The starting design is a 112-residue nanobody set against a mostly helical face of its target, a bacterial restriction-modification system control element.

Target sequence: MGTHSPLIGYLNTSIFTSVKKNKILVQIGENIRVARLKQNLSQEQLSFKAGLDRSYVGGVERGERNIAAVNLIKIAEALNIKPALLLNDVSSHKEK

Starting nanobody: EVQLVESGGGLVQAGGSLRLSCVASGIDLSDHYMAWYRQPPGNERDWVATIGEEDIEYADSVKGRFTVSRDNAKNTLYLQMNSLEPEDTATYYCWDDDSDIWGQGTLVTVSS

The two are predicted to dock like this:
């Protein structure tokens, strides 16, 4: 079993249950996803090109991980784009 | 068991409109990061549009003419295609980036 909130939702959601997803991390993840999908790359292919673990990249793309700056650079290089493009629209012009 | 099924393709004259649907079964598409791709005859599959929680993005070639949307109650992704051109002729596929599933495709033919 081991399900959602009726169980011990506290253990897996204590910090984030009362707060919406971190919009900064979601936006960064979606910037990565769109850049990857434009190039017809799977998440696994991007991970190999960037030299990063697939579960790490997956978590970053879903907005679940706070990406380290060095890893953001690795992803941008793997996508052949400027790292700044992965920070487009991050928080400064988004409501809440 | 888990499927994405596109529909709504067909033959249309240049300047016309079509609305494609992508219906999911076996999974819930709510909040999934979804995309539309197209594959012109004899060419590689090209990205057309994405829709996620924060962003909707379009290929430059379709901006202003195509609109992606979704209806979570119907578990369906849509692509509204207006001002169609012969260069839009392709098989259109939906892609669910969170479950790694392609649809089977629906053919759109735009005649001049």
């Amino acid at each position: 079993m081991g399900t959602h909130s009726p169980l011990i939702g506290y253990l897996n959601t204590s910090i984030f249950t009362s707060v919406k997803k971190n919009k900064i991390l979601v936006q960064i993840g979606e910037n990565i996803r769109v850049a990857r999908l434009k190039q017809n790359l799977s998440q696994e292919q991007l991970s190999f090109k960037a030299g990063l673990d697939r579960s790490y990249v997956g978590g970053v793309e879903r907005g679940e991980r706070n990406i380290a700056a060095v890893n953001l650079i690795k992803i941008a290089e793997a996508l052949n784009i400027k790292p700044a493009l992965l920070l487009n629209d991050v928080s400064s012009h988004k409501e809440k | 068991e888990v499927q994405l099924v596109e529909s709504g393709g067909g033959l249309v004259q240049a300047g016309g409109s079509l609305r494609l649907s992508c219906v999911a079964s076996g999974i819930d598409l709510s909040d999934h990061y979804m995309a539309w791709y197209r594959q012109p005859p004899g060419n590689e599959r090209d990205w057309v549009a994405t829709i996620g929680e924060e962003d909707i993005e379009y290929a430059d070639s379709v901006k202003g003419r195509f609109t992606v949307s979704r209806d979570n109650a119907k578990n369906t992704l849509y692509l509204q295609m207006n001002s169609l051109e012969p260069e839009d002729t392709a098989t259109y596929y939906c892609w669910d980036d969170d479950s790694d599933i392609w649809g089977q495709g629906t053919l759109v033919t735009v005649s001049s």

All structures, and all verdicts on whether binding rises, falls or holds, are computed rather than measured. Numbering runs sequentially along each chain, not by an antibody scheme, and swaps are always in the binder.

The binder's CDR1 residue Y33 rests on target E30, R33 and L37. In CDR2, E53 pairs with target K21, E54 and D55 lie by target E30, and E57 meets target V34. Framework residues Y37, R45 and W47 cover target V34, L37, K38 and N40. In CDR3, D97 forms salt bridges with target R33 and R36, D98 with target R33, and D100 with target R54.

Q: If we make D55N and E57F, do we lose affinity?

A: No, we are predicted to gain it. Binder D55 hydrogen-bonds to target Q27 but holds a negative charge near target E30, whereas neutral N55 hydrogen-bonds to that glutamate. F57 keeps the contact with target V34 and also lies against E30. Less repulsion and better nonpolar packing may both help. This variant becomes the current lead.

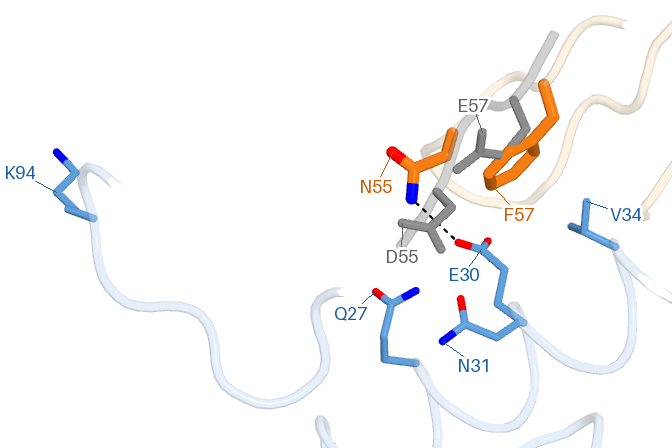
D55N and E57F near target Q27, E30 and V34, with old side chains gray, new ones orange and target residues blue. The close-ups each come from a single predicted structure, whose polar contacts are dashed; the text counts only contacts that most of the models share.

Q: Would Y33F with F57Y strengthen how the binder grips the target?

A: No, predicted binding stays roughly where it was. Binder position 33 loses its hydrogen bond to target E30 but adds packing against V34 and L37, while Y57 bonds to target Q27 and E30. These changes may offset each other. The current lead stays.

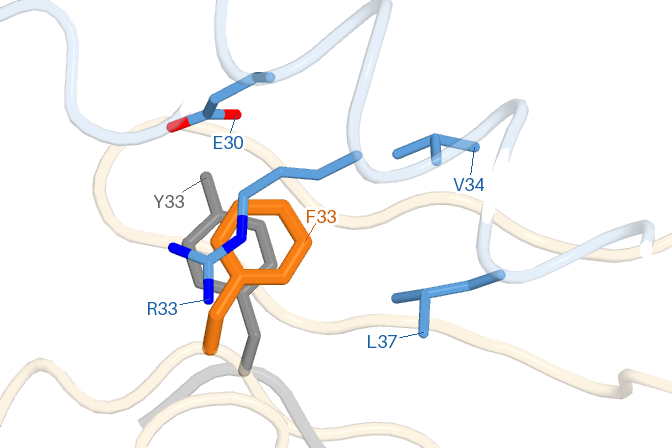
Y33F with target E30, R33, V34 and L37.

Q: Is the D31E, F57Q variant affinity-enhancing, affinity-reducing or neutral?

A: Affinity-reducing, by prediction. Binder position 31 has no steady contact either way. Q57 still meets target V34 but leaves E30, the pose shifts, and binder Y33 and N55 lose their hydrogen bonds to that glutamate. The aromatic ring may help seat this patch.

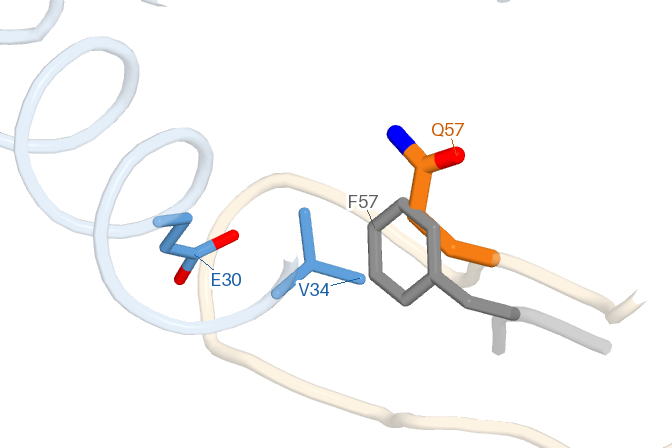
F57Q with target E30 and V34.

Q: Classify binding after Y33H and D100Q as increased, decreased or unchanged.

A: Decreased, in the model. Binder H33 stays against target R33 but lets go of E30. Neutral Q100 gives up the salt bridge to target R54 and only grazes S42. Either loss could matter.

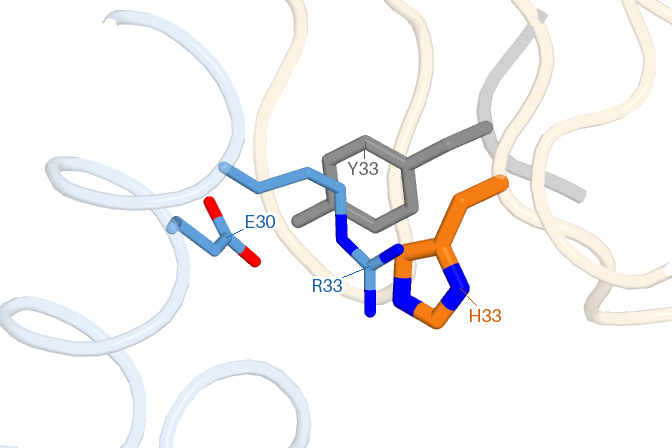
Y33H with target E30 and R33.

Q: If we make Y33S and D98R, do we lose affinity?

A: Yes, predicted affinity falls sharply. No reliable pose emerges, so the new contacts are unknown. Plausibly, serine gives up ring packing, while arginine puts a positive charge where binder D98 pairs with target R33.

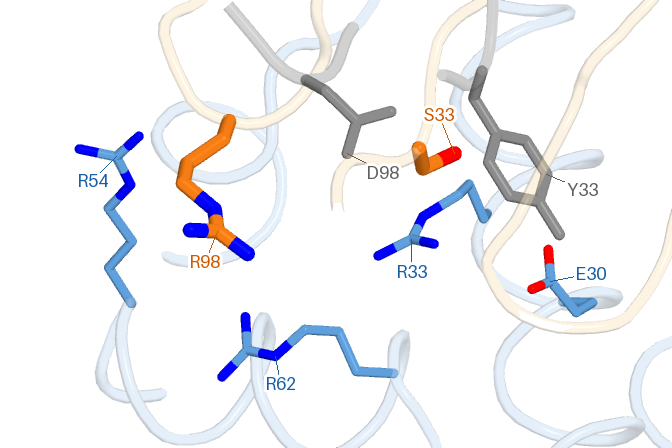
Y33S and D98R with target E30, R33, R54 and R62.

Q: Would T50I, W95L and D97Y together strengthen the grip?

A: No, the predicted grip is far weaker, and the binder cannot be placed with confidence. In the current lead, all three positions touch target L37, W95 only faintly. Removing the charge that pairs with target R33 and R36 is a likely cost, though the trial does not isolate it.

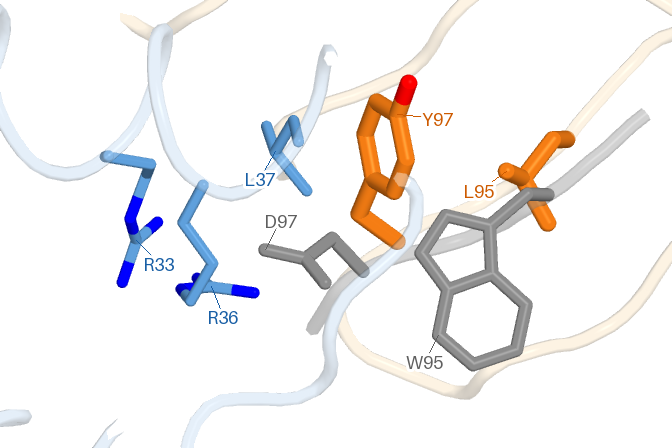
D97Y and W95L with target R33, R36 and L37.

Q: Classify the E54L, S99N variant as affinity-enhancing, affinity-reducing or neutral.

A: Affinity-enhancing, as computed. Binder E54 has no steady contact in the current lead, whereas L54 settles against target V26 and Q27, its backbone bonding to E30. Position 99 makes no lasting contact in either form, so the likelier cause is trading an acid for a nonpolar side chain along the target helix. Both swaps enter the current lead.

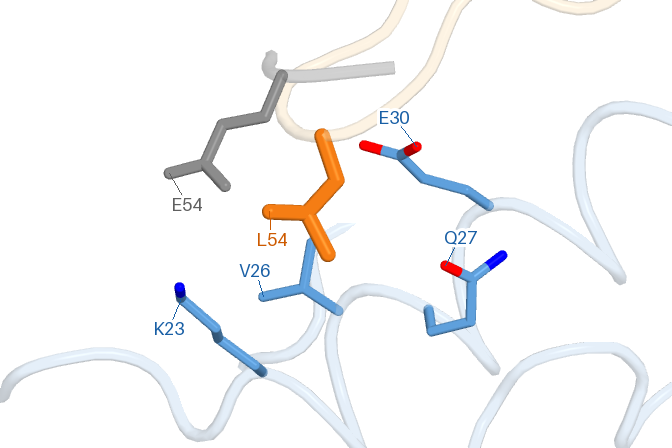
E54L with target K23, V26, Q27 and E30, the old binder laid onto the new pose.

Q: Do Y33H and F57G leave binding increased, decreased or unchanged?

A: Greatly decreased, by prediction. Binder H33 still touches target E30 and R33, with its hydrogen bond moving to the latter. Glycine has no side chain to cover target E30 and V34, which again suggests that the ring at binder position 57 matters.

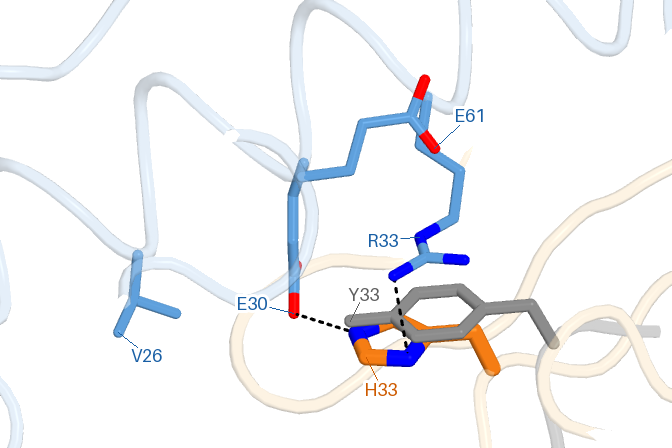
Y33H with target V26, E30, R33 and E61.

Q: If we make L54V, D97L and D98N, do we lose affinity?

A: Yes, computed affinity drops steeply, with no trustworthy pose. Valine shortens the side chain facing target V26, and the other swaps remove both acids paired with target R33. The lost charge pairing is a reasonable suspect.

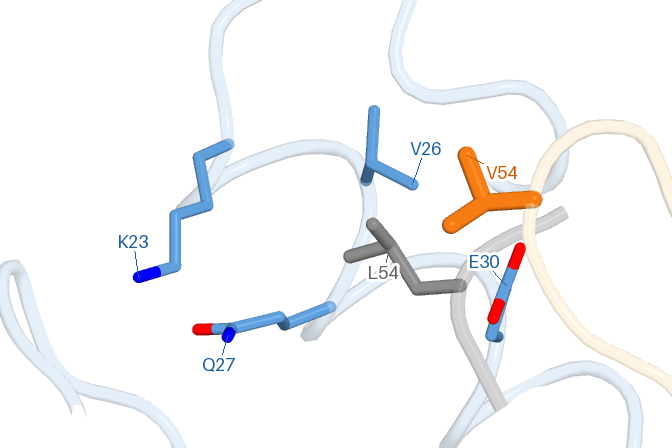
L54V with target K23, V26, Q27 and E30.

Q: Would Y33F with G52L tighten the binder's hold?

A: No, modelled binding is about the same. Binder L52 lies against target E30 and R33, where glycine hardly reaches. However, F33 loses contact with target E30, and binder D98 loses its salt bridge, perhaps cancelling the benefit. Neither swap is kept.

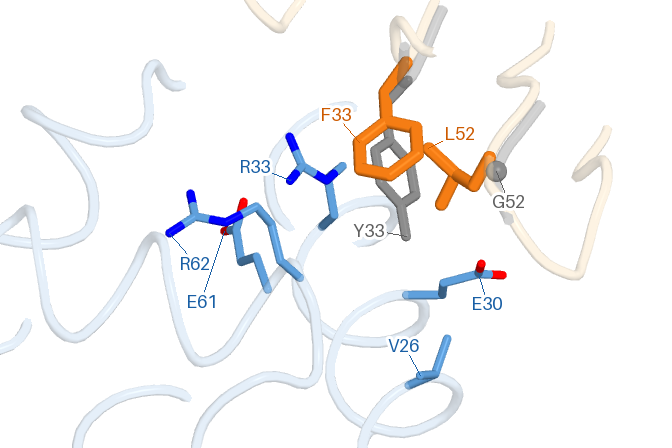
Y33F and G52L with target V26, E30 and R33.

Q: Classify the N55R, F57Y variant as affinity-enhancing, affinity-reducing or neutral.

A: Neutral, in the prediction. Binder R55 exchanges side-chain hydrogen bonds to target Q27 and E30 for one to the backbone of target D89. Y57 preserves the ring packing and bonds to target E30, so tyrosine again seems tolerated. The current lead stands.

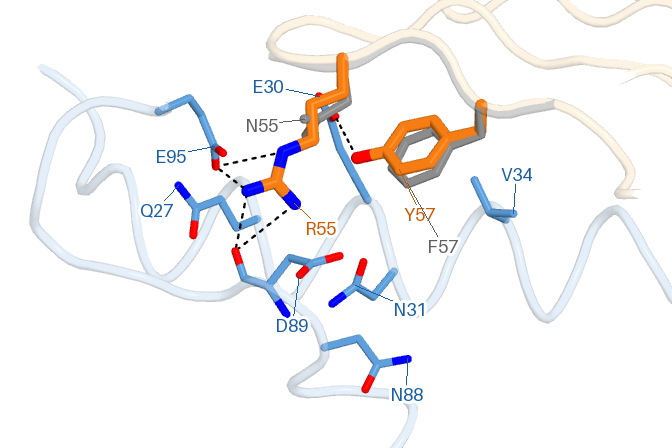
N55R and F57Y with target Q27, E30, V34 and D89.

Q: Classify the effect of Y33R and D97E on binding as increased, decreased or unchanged.

A: Predicted binding is much decreased. Binder E97 retains the salt bridges to target R33 and R36, but the new arginine sits close to target R33 and R62, where repulsion is likely. Binder Y37 and T50 also lose contacts with target L37. The longer acid may share the blame.

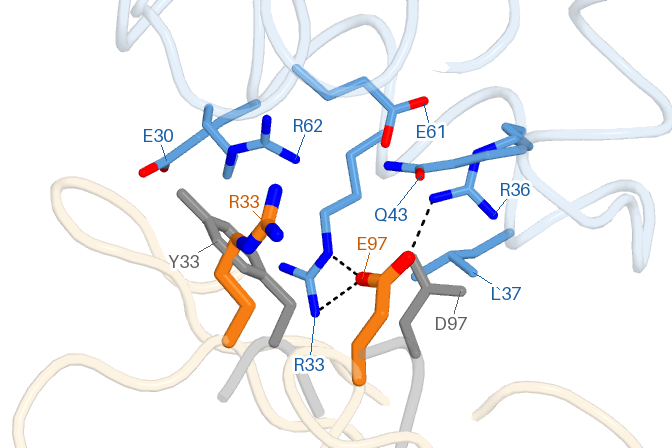
D97E and Y33R with target R33, R36, E61 and R62.

Q: If we make L54F and F57I, do we lose affinity?

A: Yes, a large loss is predicted. Binder F54 fails to keep leucine's contacts with target V26 and Q27, so nonpolar character alone seems insufficient. I57 reaches target V34 but not E30, and binder Y33 loses that glutamate too.

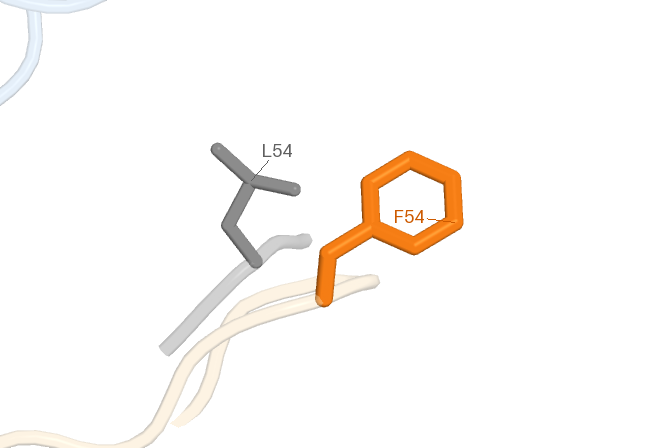
L54F, the old binder laid onto the new pose, with no target residue close enough to draw.

Q: Would L54I with D97P strengthen the grip?

A: No, the modelled grip weakens greatly, leaving no dependable pose. Proline cannot replace the salt bridges to target R33 and R36, and it may distort CDR3. The effect of isoleucine cannot be separated out.

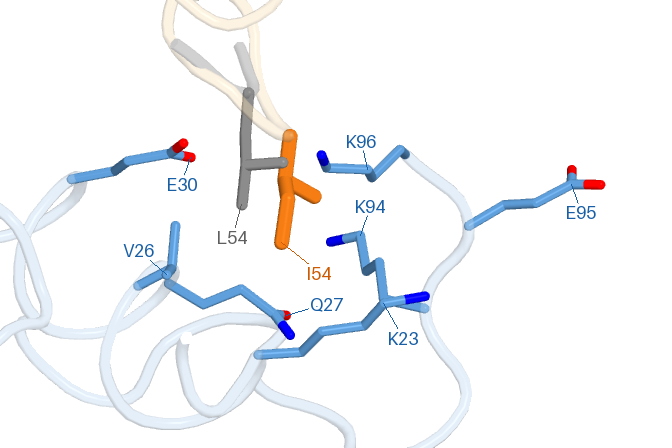
L54I with target K23, V26, Q27 and E30.

Q: Is the Y33S, L54P, D100E variant affinity-enhancing, affinity-reducing or neutral?

A: Strongly affinity-reducing, as computed. Binder E100 forms a salt bridge with target R54, which D100 only brushes in the current lead. But S33 loses target E30, P54 scarcely reaches target V26, and binder E53 parts from target K21. The disturbance to CDR2 may outweigh the added bridge.

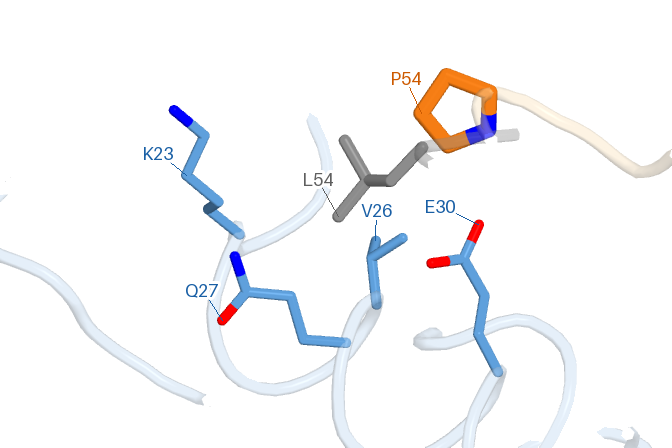
L54P with target K23, V26, Q27 and E30.

Q: Classify binding after H32N, Y33P and D100E as increased, decreased or unchanged.

A: Increased, by prediction. The longer acid at binder position 100 again reaches target R54, this time with binder L54 in place. N32, like the histidine, has no steady contact, and binder N55 trades target Q27 for K94. P33 touches only target R33, so tyrosine's bond to target E30 appears dispensable here. The salt bridge may contribute, but the contacts show no clear benefit from the CDR1 swaps. All three join the current lead.

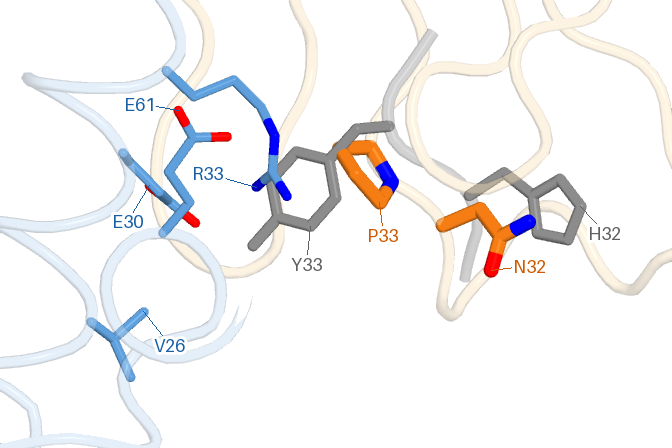
Y33P and H32N with target V26, E30, R33 and E61.

Q: If we make P33S and D97T, do we lose affinity?

A: Yes, expected affinity falls a long way. Binder S33 adds a hydrogen bond to target R33, but T97 loses the salt bridges to target R33 and R36. A neutral hydroxyl seems a poor substitute for that charge.

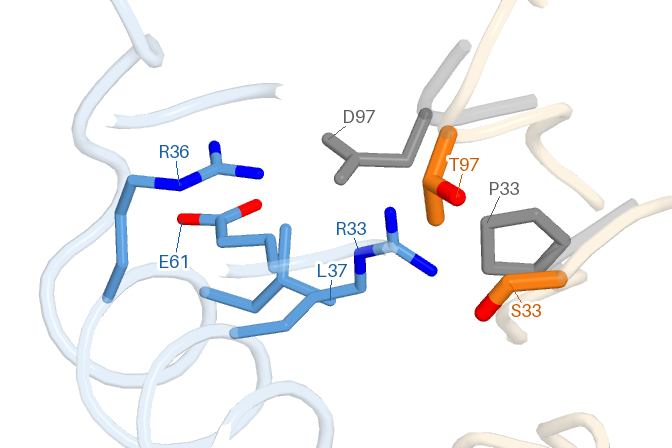
D97T and P33S with target R33, R36, L37 and E61.

The best design overall carries H32N, Y33P, E54L, D55N, E57F, S99N and D100E. It is predicted to bind far better than the start, with a confidently modelled interface.

Final sequence: EVQLVESGGGLVQAGGSLRLSCVASGIDLSDNPMAWYRQPPGNERDWVATIGELNIFYADSVKGRFTVSRDNAKNTLYLQMNSLEPEDTATYYCWDDDNEIWGQGTLVTVSS

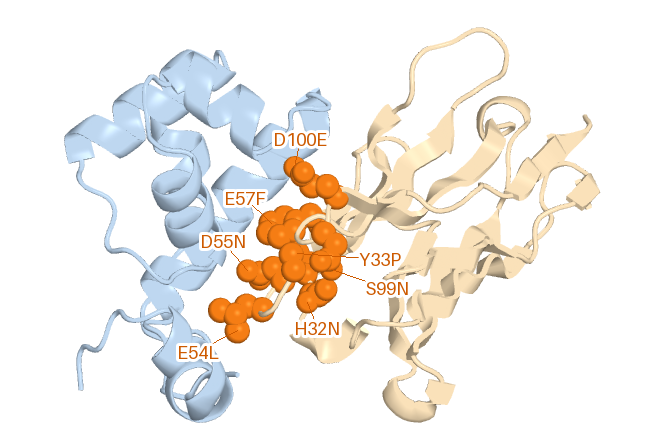
The whole final complex, target pale blue and binder pale orange, with side chains that differ from the start as orange spheres.

The predictions favor CDR3 acids facing the target's arginines: binder D97 against target R33 and R36, and E100 reaching target R54. Every variant that replaces D97 fares far worse, though each carries other swaps, while the bridge from binder D98 seems more expendable.

In CDR2, they favor less negative charge and well-fitted packing: leucine at 54 against target V26, a hydrogen-bond donor such as asparagine at 55 beside target E30, and phenylalanine or tyrosine at 57 over target E30 and V34. Binder Y37, W47 and T50 cover target L37, and binder position 33 accommodates tyrosine, phenylalanine or proline in the combinations tried.

With the caution that these swaps all come in groups, the predictions disfavor arginine at binder 33 or 98, serine or histidine at 33, phenylalanine or proline at 54, loss of the ring at 57, and loss of the acid at 97.